The target is a bacterial IS116/IS110/IS902-family transposase, possibly just one domain of it: MQLNTELTREKNRRHAAEFGGARADVIAHDIEINIGHLERRIERMHDSGLKLVRGVPALATKLAHLVSAKGIAETSAMRLLAELLVLPDDLAAPQWVAHAGLDPRPYDSGTSVHRPRRISKVGNRHLRAALYIPALVAIQYEPNVKAFYNKLVTAGKKPMQAVVAVMRKLLHAIWGMLKHDQDFDGEKFFKIATKNA

The starting binder is a nanobody, numbered sequentially along its chain: EVQLVESGGGVVQPGGSLRLSCAASGSISDINIPAWYRQAPGKQRELVALIDDNIPIFSADSVKGRFTISRVNAKDTVYLQMNSLRPEDTALYYCYMVVDDGDGFKEYWGQGTLVTVSS

Modelled complex:
Amino acid sequence: MQLNTELTREKNRRHAAEFGGARADVIAHDIEINIGHLERRIERMHDSGLKLVRGVPALATKLAHLVSAKGIAETSAMRLLAELLVLPDDLAAPQWVAHAGLDPRPYDSGTSVHRPRRISKVGNRHLRAALYIPALVAIQYEPNVKAFYNKLVTAGKKPMQAVVAVMRKLLHAIWGMLKHDQDFDGEKFFKIATKNA
Amino acid sequence: EVQLVESGGGVVQPGGSLRLSCAASGSISDINIPAWYRQAPGKQRELVALIDDNIPIFSADSVKGRFTISRVNAKDTVYLQMNSLRPEDTALYYCYMVVDDGDGFKEYWGQGTLVTVSS
Repeated sequence: MQLNTELTREKNRRHAAEFGGARADVIAHDIEINIGHLERRIERMHDSGLKLVRGVPALATKLAHLVSAKGIAETSAMRLLAELLVLPDDLAAPQWVAHAGLDPRPYDSGTSVHRPRRISKVGNRHLRAALYIPALVAIQYEPNVKAFYNKLVTAGKKPMQAVVAVMRKLLHAIWGMLKHDQDFDGEKFFKIATKNA
Repeated sequence: EVQLVESGGGVVQPGGSLRLSCAASGSISDINIPAWYRQAPGKQRELVALIDDNIPIFSADSVKGRFTISRVNAKDTVYLQMNSLRPEDTALYYCYMVVDDGDGFKEYWGQGTLVTVSS
């Protein structure tokens, strides 16, 4: 988090320095060295997190299961594990979906008795964000996820509604993968119609 | 609520470079995910690059190593640096952002900026 902020600040300084003349060349060189240093520190922290996870066999297996799904890179898998492993072991998949705030109508707008969902949603927002990127990538690269998405849009769903449906279904799949020590199975996710489709 | 305005498109020779900019304004929550898409004539819209928390997370295989997404949080500006441009990079490039303000996801698109790589 903090290192990414510093990297962004240095890249902004590089952009501004590009307007300068000969005097800016010295400043630009120093900025390039700082950017390189920050990028290496961020990579070392990511590598350290991966080494820690890989050193614990149960976590390493879970990470490998997640990465087996096209669209879930190691960074996304680590974020998903961080958000999901703090949950009680006995939750079912629909409870994970509810925790992420991905239910279609989780809140009845007609009553003032309900607590504002926004106040207690910090964990929910992080889990949703961790699912969104894999969903977008999987829609483009995973054939079964793509087919599911396209079916929904063709049936009249708006693109964002279809993405949220992919996120819900992907979270169900992730629950099953972690619960049963299985890799992602696209045919379990959504069967692609063959020549009869 | 959120408005995205792209700039920086134009005509460039093969091997050249362009930098696209996307200025974001409006009610942007702390959970937002910017991206760049493109659509070449006669093709489907393609996700080009994604950035999360100022870390580039994804680049399409067709642009990997040549295009870099970046972000300036102080100005709510997202960039796509395009190097070593090829004729197949000719497309309408869209800035994209999804925002999660707790009430659900809202996606926003820019109007697109045209990049033409002449050969």

The site is mostly helical. It combines the target's largely hydrophobic Y132, I133, V137, Y141 and M160 with its positively charged R79, R125 and R128. All structures and binding outcomes here are computed, not measured. Each variant mutates the current lead, initially the starting nanobody, and is compared with it.

Suppose someone says that F105→M, in CDR3, would impair recognition of the target. True?

Prediction: Not true; recognition would improve. Methionine keeps the ring's contacts with target R128, Y132, M160 and M167, giving up only V164. Binder L47 now also reaches target L136, and binder Y96 rests against target Y132. A flexible hydrophobic chain may fit here more easily than a rigid ring. This variant becomes the current lead.

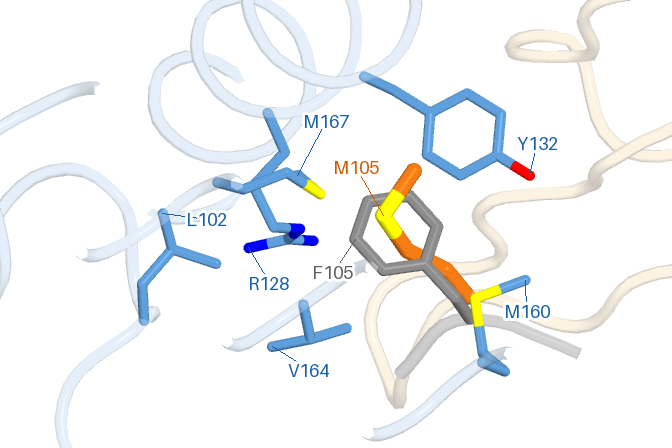
F105→M, with the old side chain in gray, the new one in orange, and target residues including R128, Y132, M160 and M167 in blue. Here and below, any dashes link polar atoms that lie close in one sampled model; some don't hold up in repeat predictions, and the text doesn't count them.

Does V98→W, in CDR3, leave binding intact?

Prediction: No, it impairs binding. Tryptophan adds target A129 to valine's contact with Y132, but the nanobody shifts. Binder Y96 and M105 lose nonpolar contact with Y132, and binder R71 approaches the like-charged target K11. The double ring may be too bulky to fit without disturbing its neighbors.

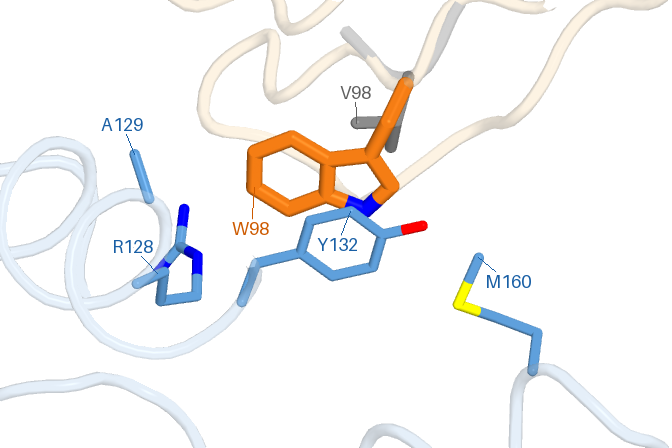
V98→W beside target R128, A129, Y132 and M160.

What is the verdict on Y96→W with D101→E, both in CDR3?

Prediction: Strongly detrimental. Tryptophan touches target Y132 and L136 but loses tyrosine's hydrogen bond to Y132, and the binder moves. D101 only grazed target R125, and glutamate finds no lasting partner. Position 96 is the likelier cause, though the pair is not separated.

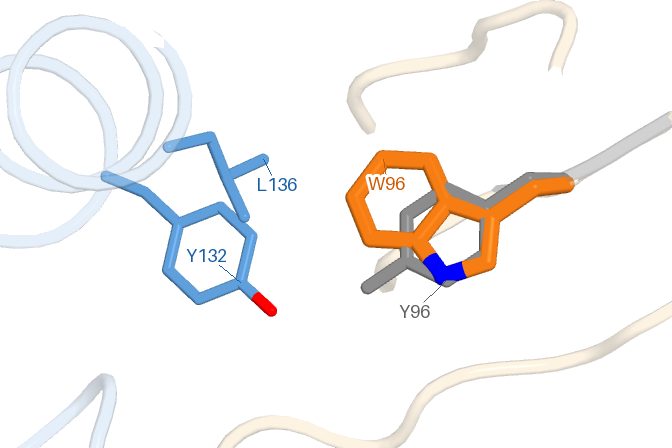
Y96→W beside target Y132 and L136.

Does I31→Y, in CDR1, weaken binding?

Prediction: Yes, it does. Like isoleucine, tyrosine lies against target R125, and it adds a hydrogen bond to that residue's backbone and a contact with A129. However, binder D30 loses its salt bridge to R125. The new contacts apparently do not repay that loss.

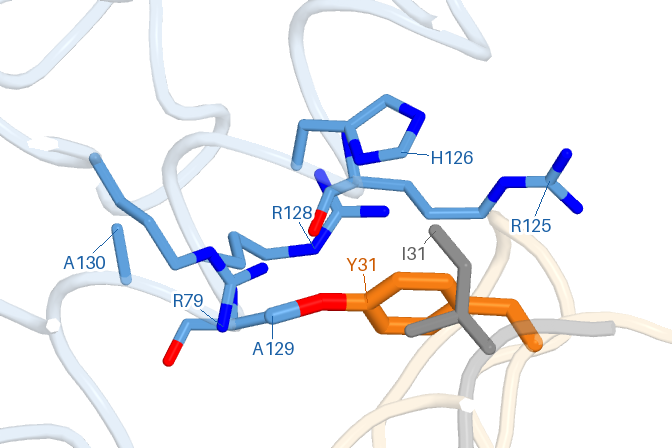
I31→Y among target residues including R125, H126 and A129.

Consider the claim that D52→Y with F58→Y, both in CDR2, would impair recognition. True?

Prediction: Not true; recognition stays steady. Y52 trades a salt bridge with target R79 for contact with R79 and A129, still touching I133, while binder D53 takes over the bridge. Y58 remains against target V137 and Y141 and adds hydrogen bonds to Q140 and Y141. The mutations could each be neutral or could offset one another. Neither is kept from this variant.

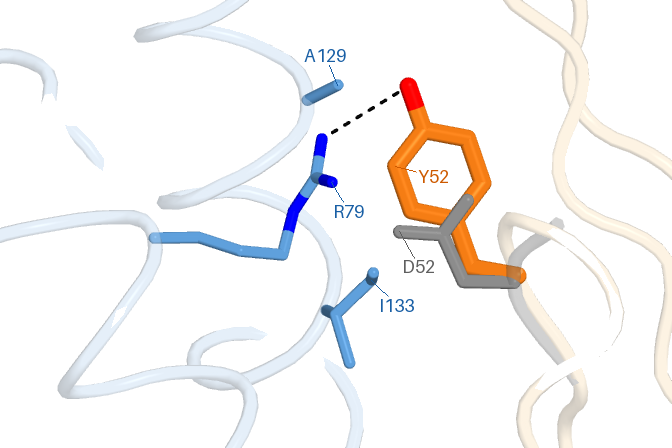
D52→Y beside target R79, A129 and I133.

Does E107→Q, in CDR3, leave binding intact?

Prediction: Yes, essentially untouched. Both side chains rest against target M160, a nonpolar contact that should not need a charge. The current lead keeps E107.

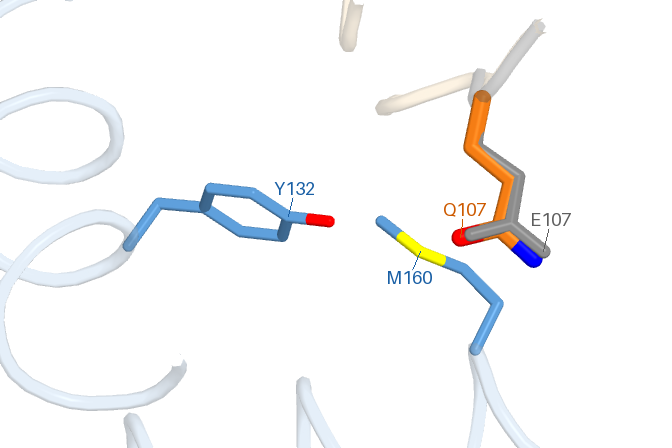
E107→Q beside target Y132 and M160.

What is the verdict on D52→Q with I57→Y, both in CDR2?

Prediction: Beneficial. In the current lead, I57 touches only target I133. With the nanobody repositioned, tyrosine spreads across target A73, T75, S76, I133 and V137, hydrogen-bonding to S76 and the backbone of G71 and A73. Q52 hydrogen-bonds to target T75 and lies against R79 and I133, leaving the R79 salt bridge to binder D53. A ring with a hydroxyl plausibly suits this partly polar surface, but either mutation could supply the gain. Both enter the current lead.

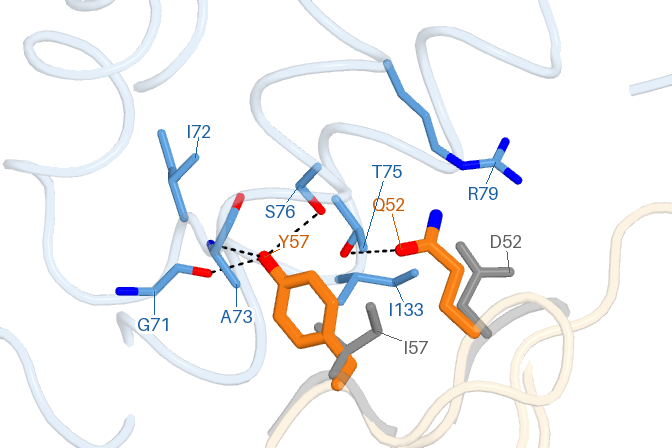
I57→Y and D52→Q among target residues including G71, A73, T75, S76, R79 and I133.

Does I31→D in CDR1, together with K106→W in CDR3, weaken binding?

Prediction: Yes, severely. Aspartate swaps isoleucine's contacts with target R125 and H126 for a salt bridge to R125. Meanwhile, binder D30 loses its own bridge to that arginine, and binder D100 loses a backbone hydrogen bond to it. K106 only brushed target M160, whereas tryptophan meets P116. The added acid may merely compete with D30, though tryptophan could share the blame.

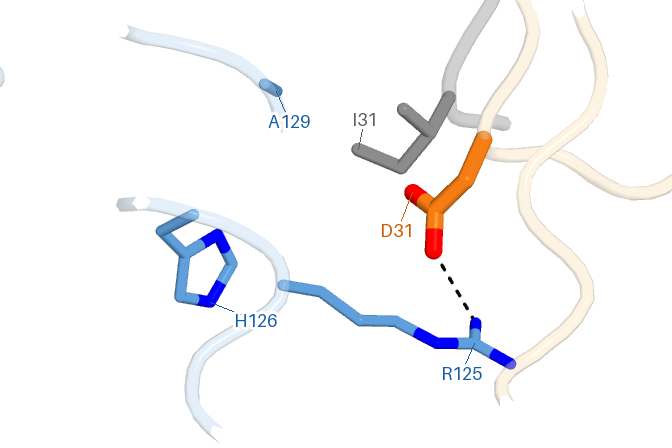
I31→D beside target R125, H126 and A129.

Someone claims that Q52→Y, in CDR2, would impair recognition. True?

Prediction: Not true; recognition would improve. Tyrosine gives up the hydrogen bond to target T75, keeps contact with R79 and I133, and adds A129. Binder Y57 exchanges its bonds to the target backbone for one to R79. The ring probably covers this nonpolar patch and the arginine's stem better than glutamine does. The earlier neutral result with Y52 involved a different starting residue and different neighbors. Y52 joins the current lead.

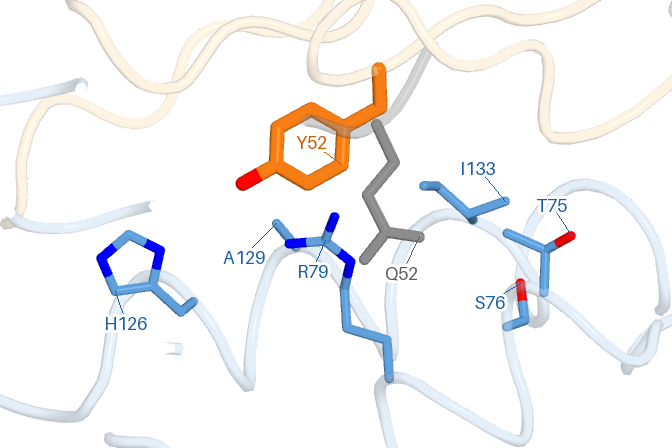
Q52→Y among target residues including T75, R79, A129 and I133.

Does I31→N in CDR1, together with I55→M in CDR2, leave binding intact?

Prediction: No, it impairs binding. Asparagine still touches target R125, while position 55 moves from target H46 to I42. Binder Y57 loses contact with target S76, and binder D100 loses its backbone hydrogen bond to R125. Either mutation may be responsible, although every replacement of I31 so far has accompanied a disturbance around R125.

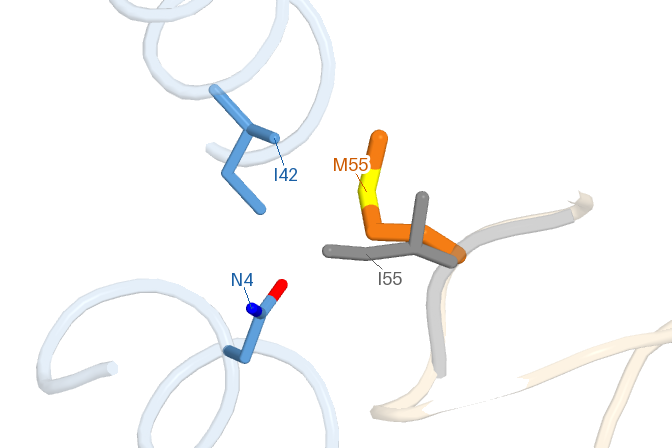
I55→M beside target N4 and I42.

What is the verdict on L50→G, in CDR2?

Prediction: Strongly detrimental. Leucine sits against target I133, which glycine hardly reaches, and binder Y52 loses its hold on I133 too. Removing the side chain probably leaves a hollow in the hydrophobic center and may loosen the backbone.

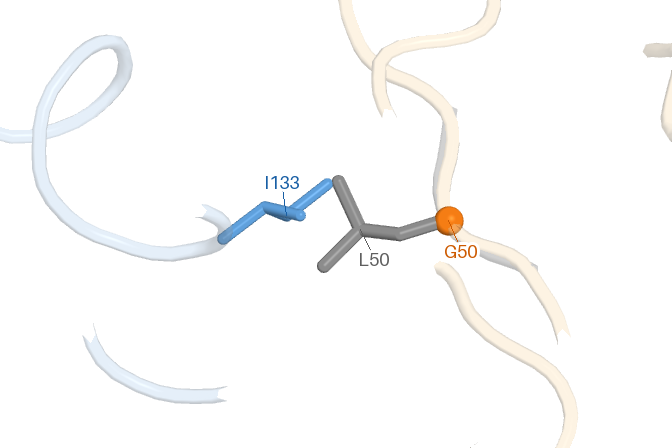
L50→G beside target I133.

Does I33→N, in CDR1, weaken binding?

Prediction: Yes, greatly. Isoleucine nestles among target A129, Y132 and I133. With asparagine, no reliable bound arrangement emerges, so there are no new contacts to read. The two are similar in size, which suggests that a polar amide is costly in this nonpolar spot.

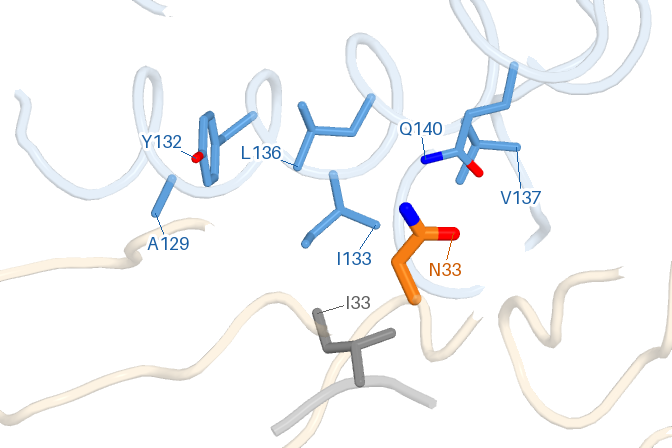
I33→N among target residues including A129, Y132 and I133.

Take the statement that V98→Y, in CDR3, would impair recognition. True?

Prediction: Not true; recognition stays steady. Tyrosine retains valine's contact with target Y132 and adds M160. Binder M105 gains contact with target M160 and V164, while binder I33 loses Y132. There seems to be room for a single ring, unlike tryptophan, but no net reward. V98 stays.

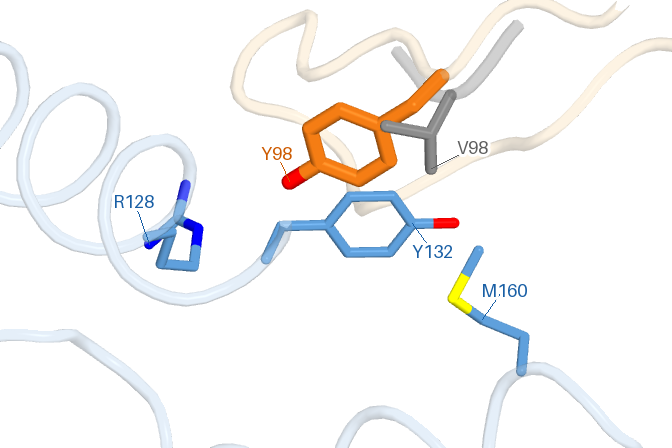
V98→Y beside target R128, Y132 and M160.

Does D101→S, in CDR3, leave binding intact?

Prediction: Yes, essentially untouched. Aspartate only skims target R125 and serine makes no persistent contact, so little seems to be at stake. This strengthens the suspicion that Y96→W drove the earlier loss when paired with D101→E. The current lead is unchanged.

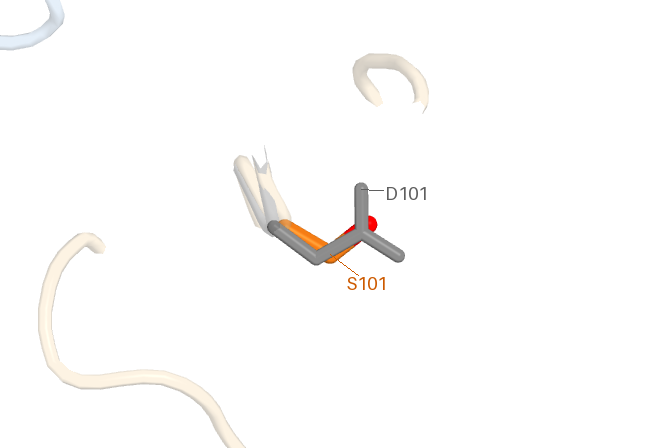
D101→S, with no target residue near enough to be drawn.

What is the verdict on S29→A, in CDR1?

Prediction: Neutral. Removing the hydroxyl costs a hydrogen bond to target R125, but binder D100 gains a salt bridge to that arginine, perhaps compensating. S29 stays.

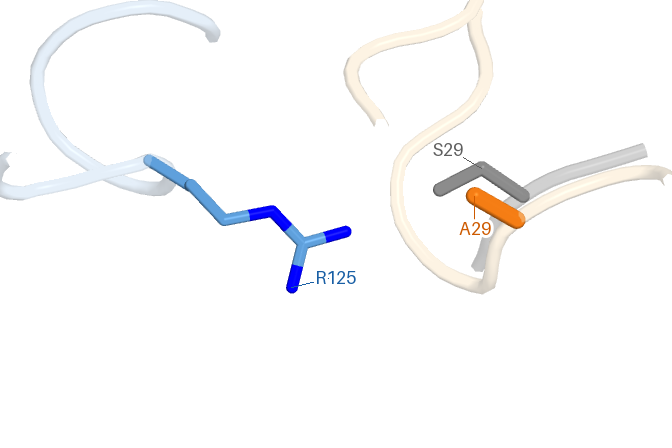
S29→A beside target R125.

Does L50→Y, in CDR2, weaken binding?

Prediction: Yes, drastically. Leucine's contact with target I133 gives way to a complex too uncertain to interpret. Tyrosine may be too large or too polar here. Together with the glycine result, this suggests a space that needs filling but has little room to spare.

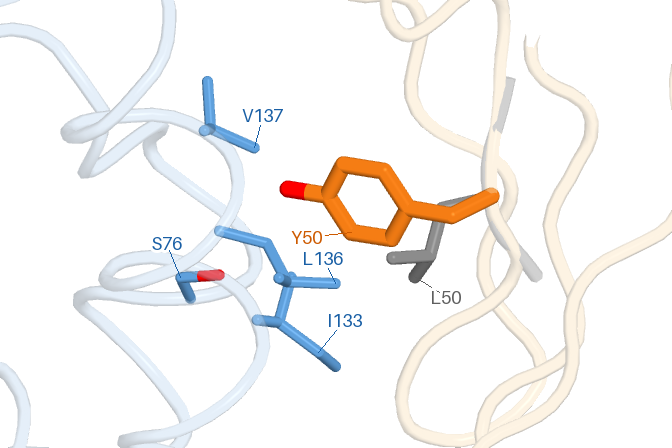
L50→Y laid onto the current lead's pose, beside target S76, I133, L136 and V137.

Suppose the claim is that S29→H in CDR1, with F58→R in CDR2, would impair recognition. True?

Prediction: True, recognition would be badly impaired. Neither new residue holds a stable contact, so S29's hydrogen bond to target R125 and F58's contacts with target V137 and Y141 disappear. Binder Y57 also lets go of target T75, S76 and R79. Since alanine is tolerated at 29, replacing the hydrophobic ring at 58 with a charge is the likelier cause, though histidine is not tested alone.

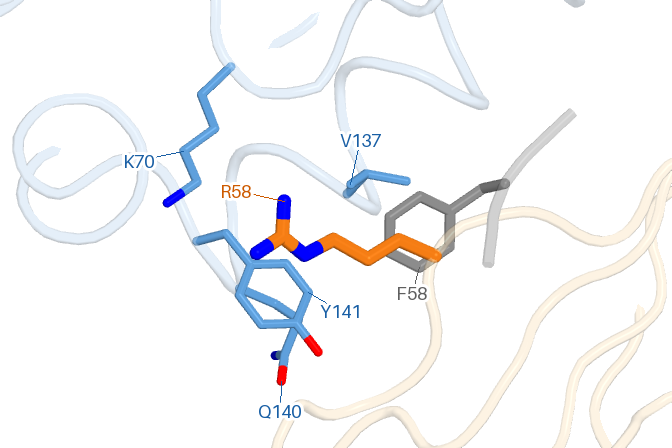
F58→R beside target K70, V137, Q140 and Y141.

Does N54→D, in CDR2, leave binding intact?

Prediction: Yes, essentially untouched. Asparagine makes only glancing contact with target E39, while aspartate hydrogen-bonds to target T8. A bond at the rim, probably competing with water, may be worth little. N54 stays.

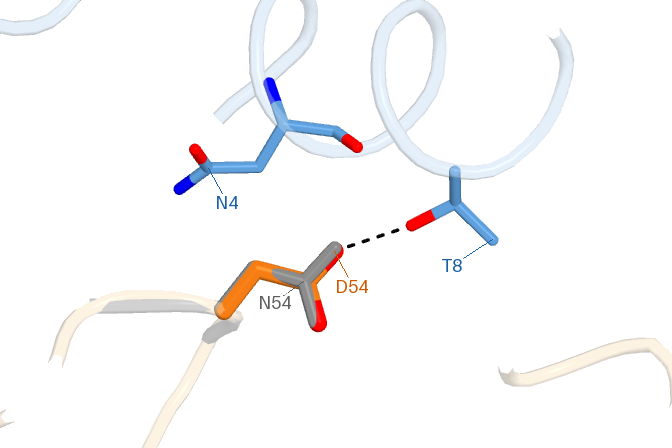
N54→D beside target N4 and T8.

The best design overall carries D52→Y (by way of glutamine), I57→Y and F105→M. It is predicted to bind far better than the starting nanobody, with a confidently modelled interface: EVQLVESGGGVVQPGGSLRLSCAASGSISDINIPAWYRQAPGKQRELVALIYDNIPYFSADSVKGRFTISRVNAKDTVYLQMNSLRPEDTALYYCYMVVDDGDGMKEYWGQGTLVTVSS

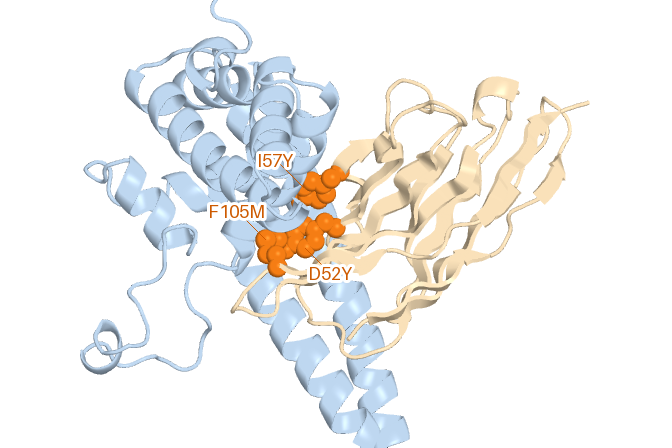
The whole final complex, with the target in pale blue, the binder in pale orange and the side chains that differ from the start as orange spheres.

So what does this target want? The predictions favor a closely fitted hydrophobic center over its A129, Y132 and I133, supplied by medium-sized aliphatic side chains at binder positions 33 and 50. Around that center, they favor tyrosine at 52 against target R79 and I133, flexible methionine at 105 by target Y132 and M167, and valine or tyrosine at 98. With less certainty, because the evidence comes from paired mutations, they favor tyrosine at 57 across target T75 and S76, an aromatic ring at 58 against target V137 and Y141, and tyrosine at 96 hydrogen-bonding to target Y132.

At the charged edge, the best model pairs binder D30, D53 and D100 with target R125, R79 and R128, respectively, and keeps I31 against R125. Binder positions 29, 54, 101 and 107 tolerate the modest changes tried singly. The predictions argue against emptying or overfilling position 50, making 33 polar, replacing I31, putting tryptophan at 98 and, probably, putting tryptophan at 96 or arginine at 58. An extra hydrogen bond or salt bridge brings no dependable gain in predicted binding, especially when it displaces a neighbor's contact.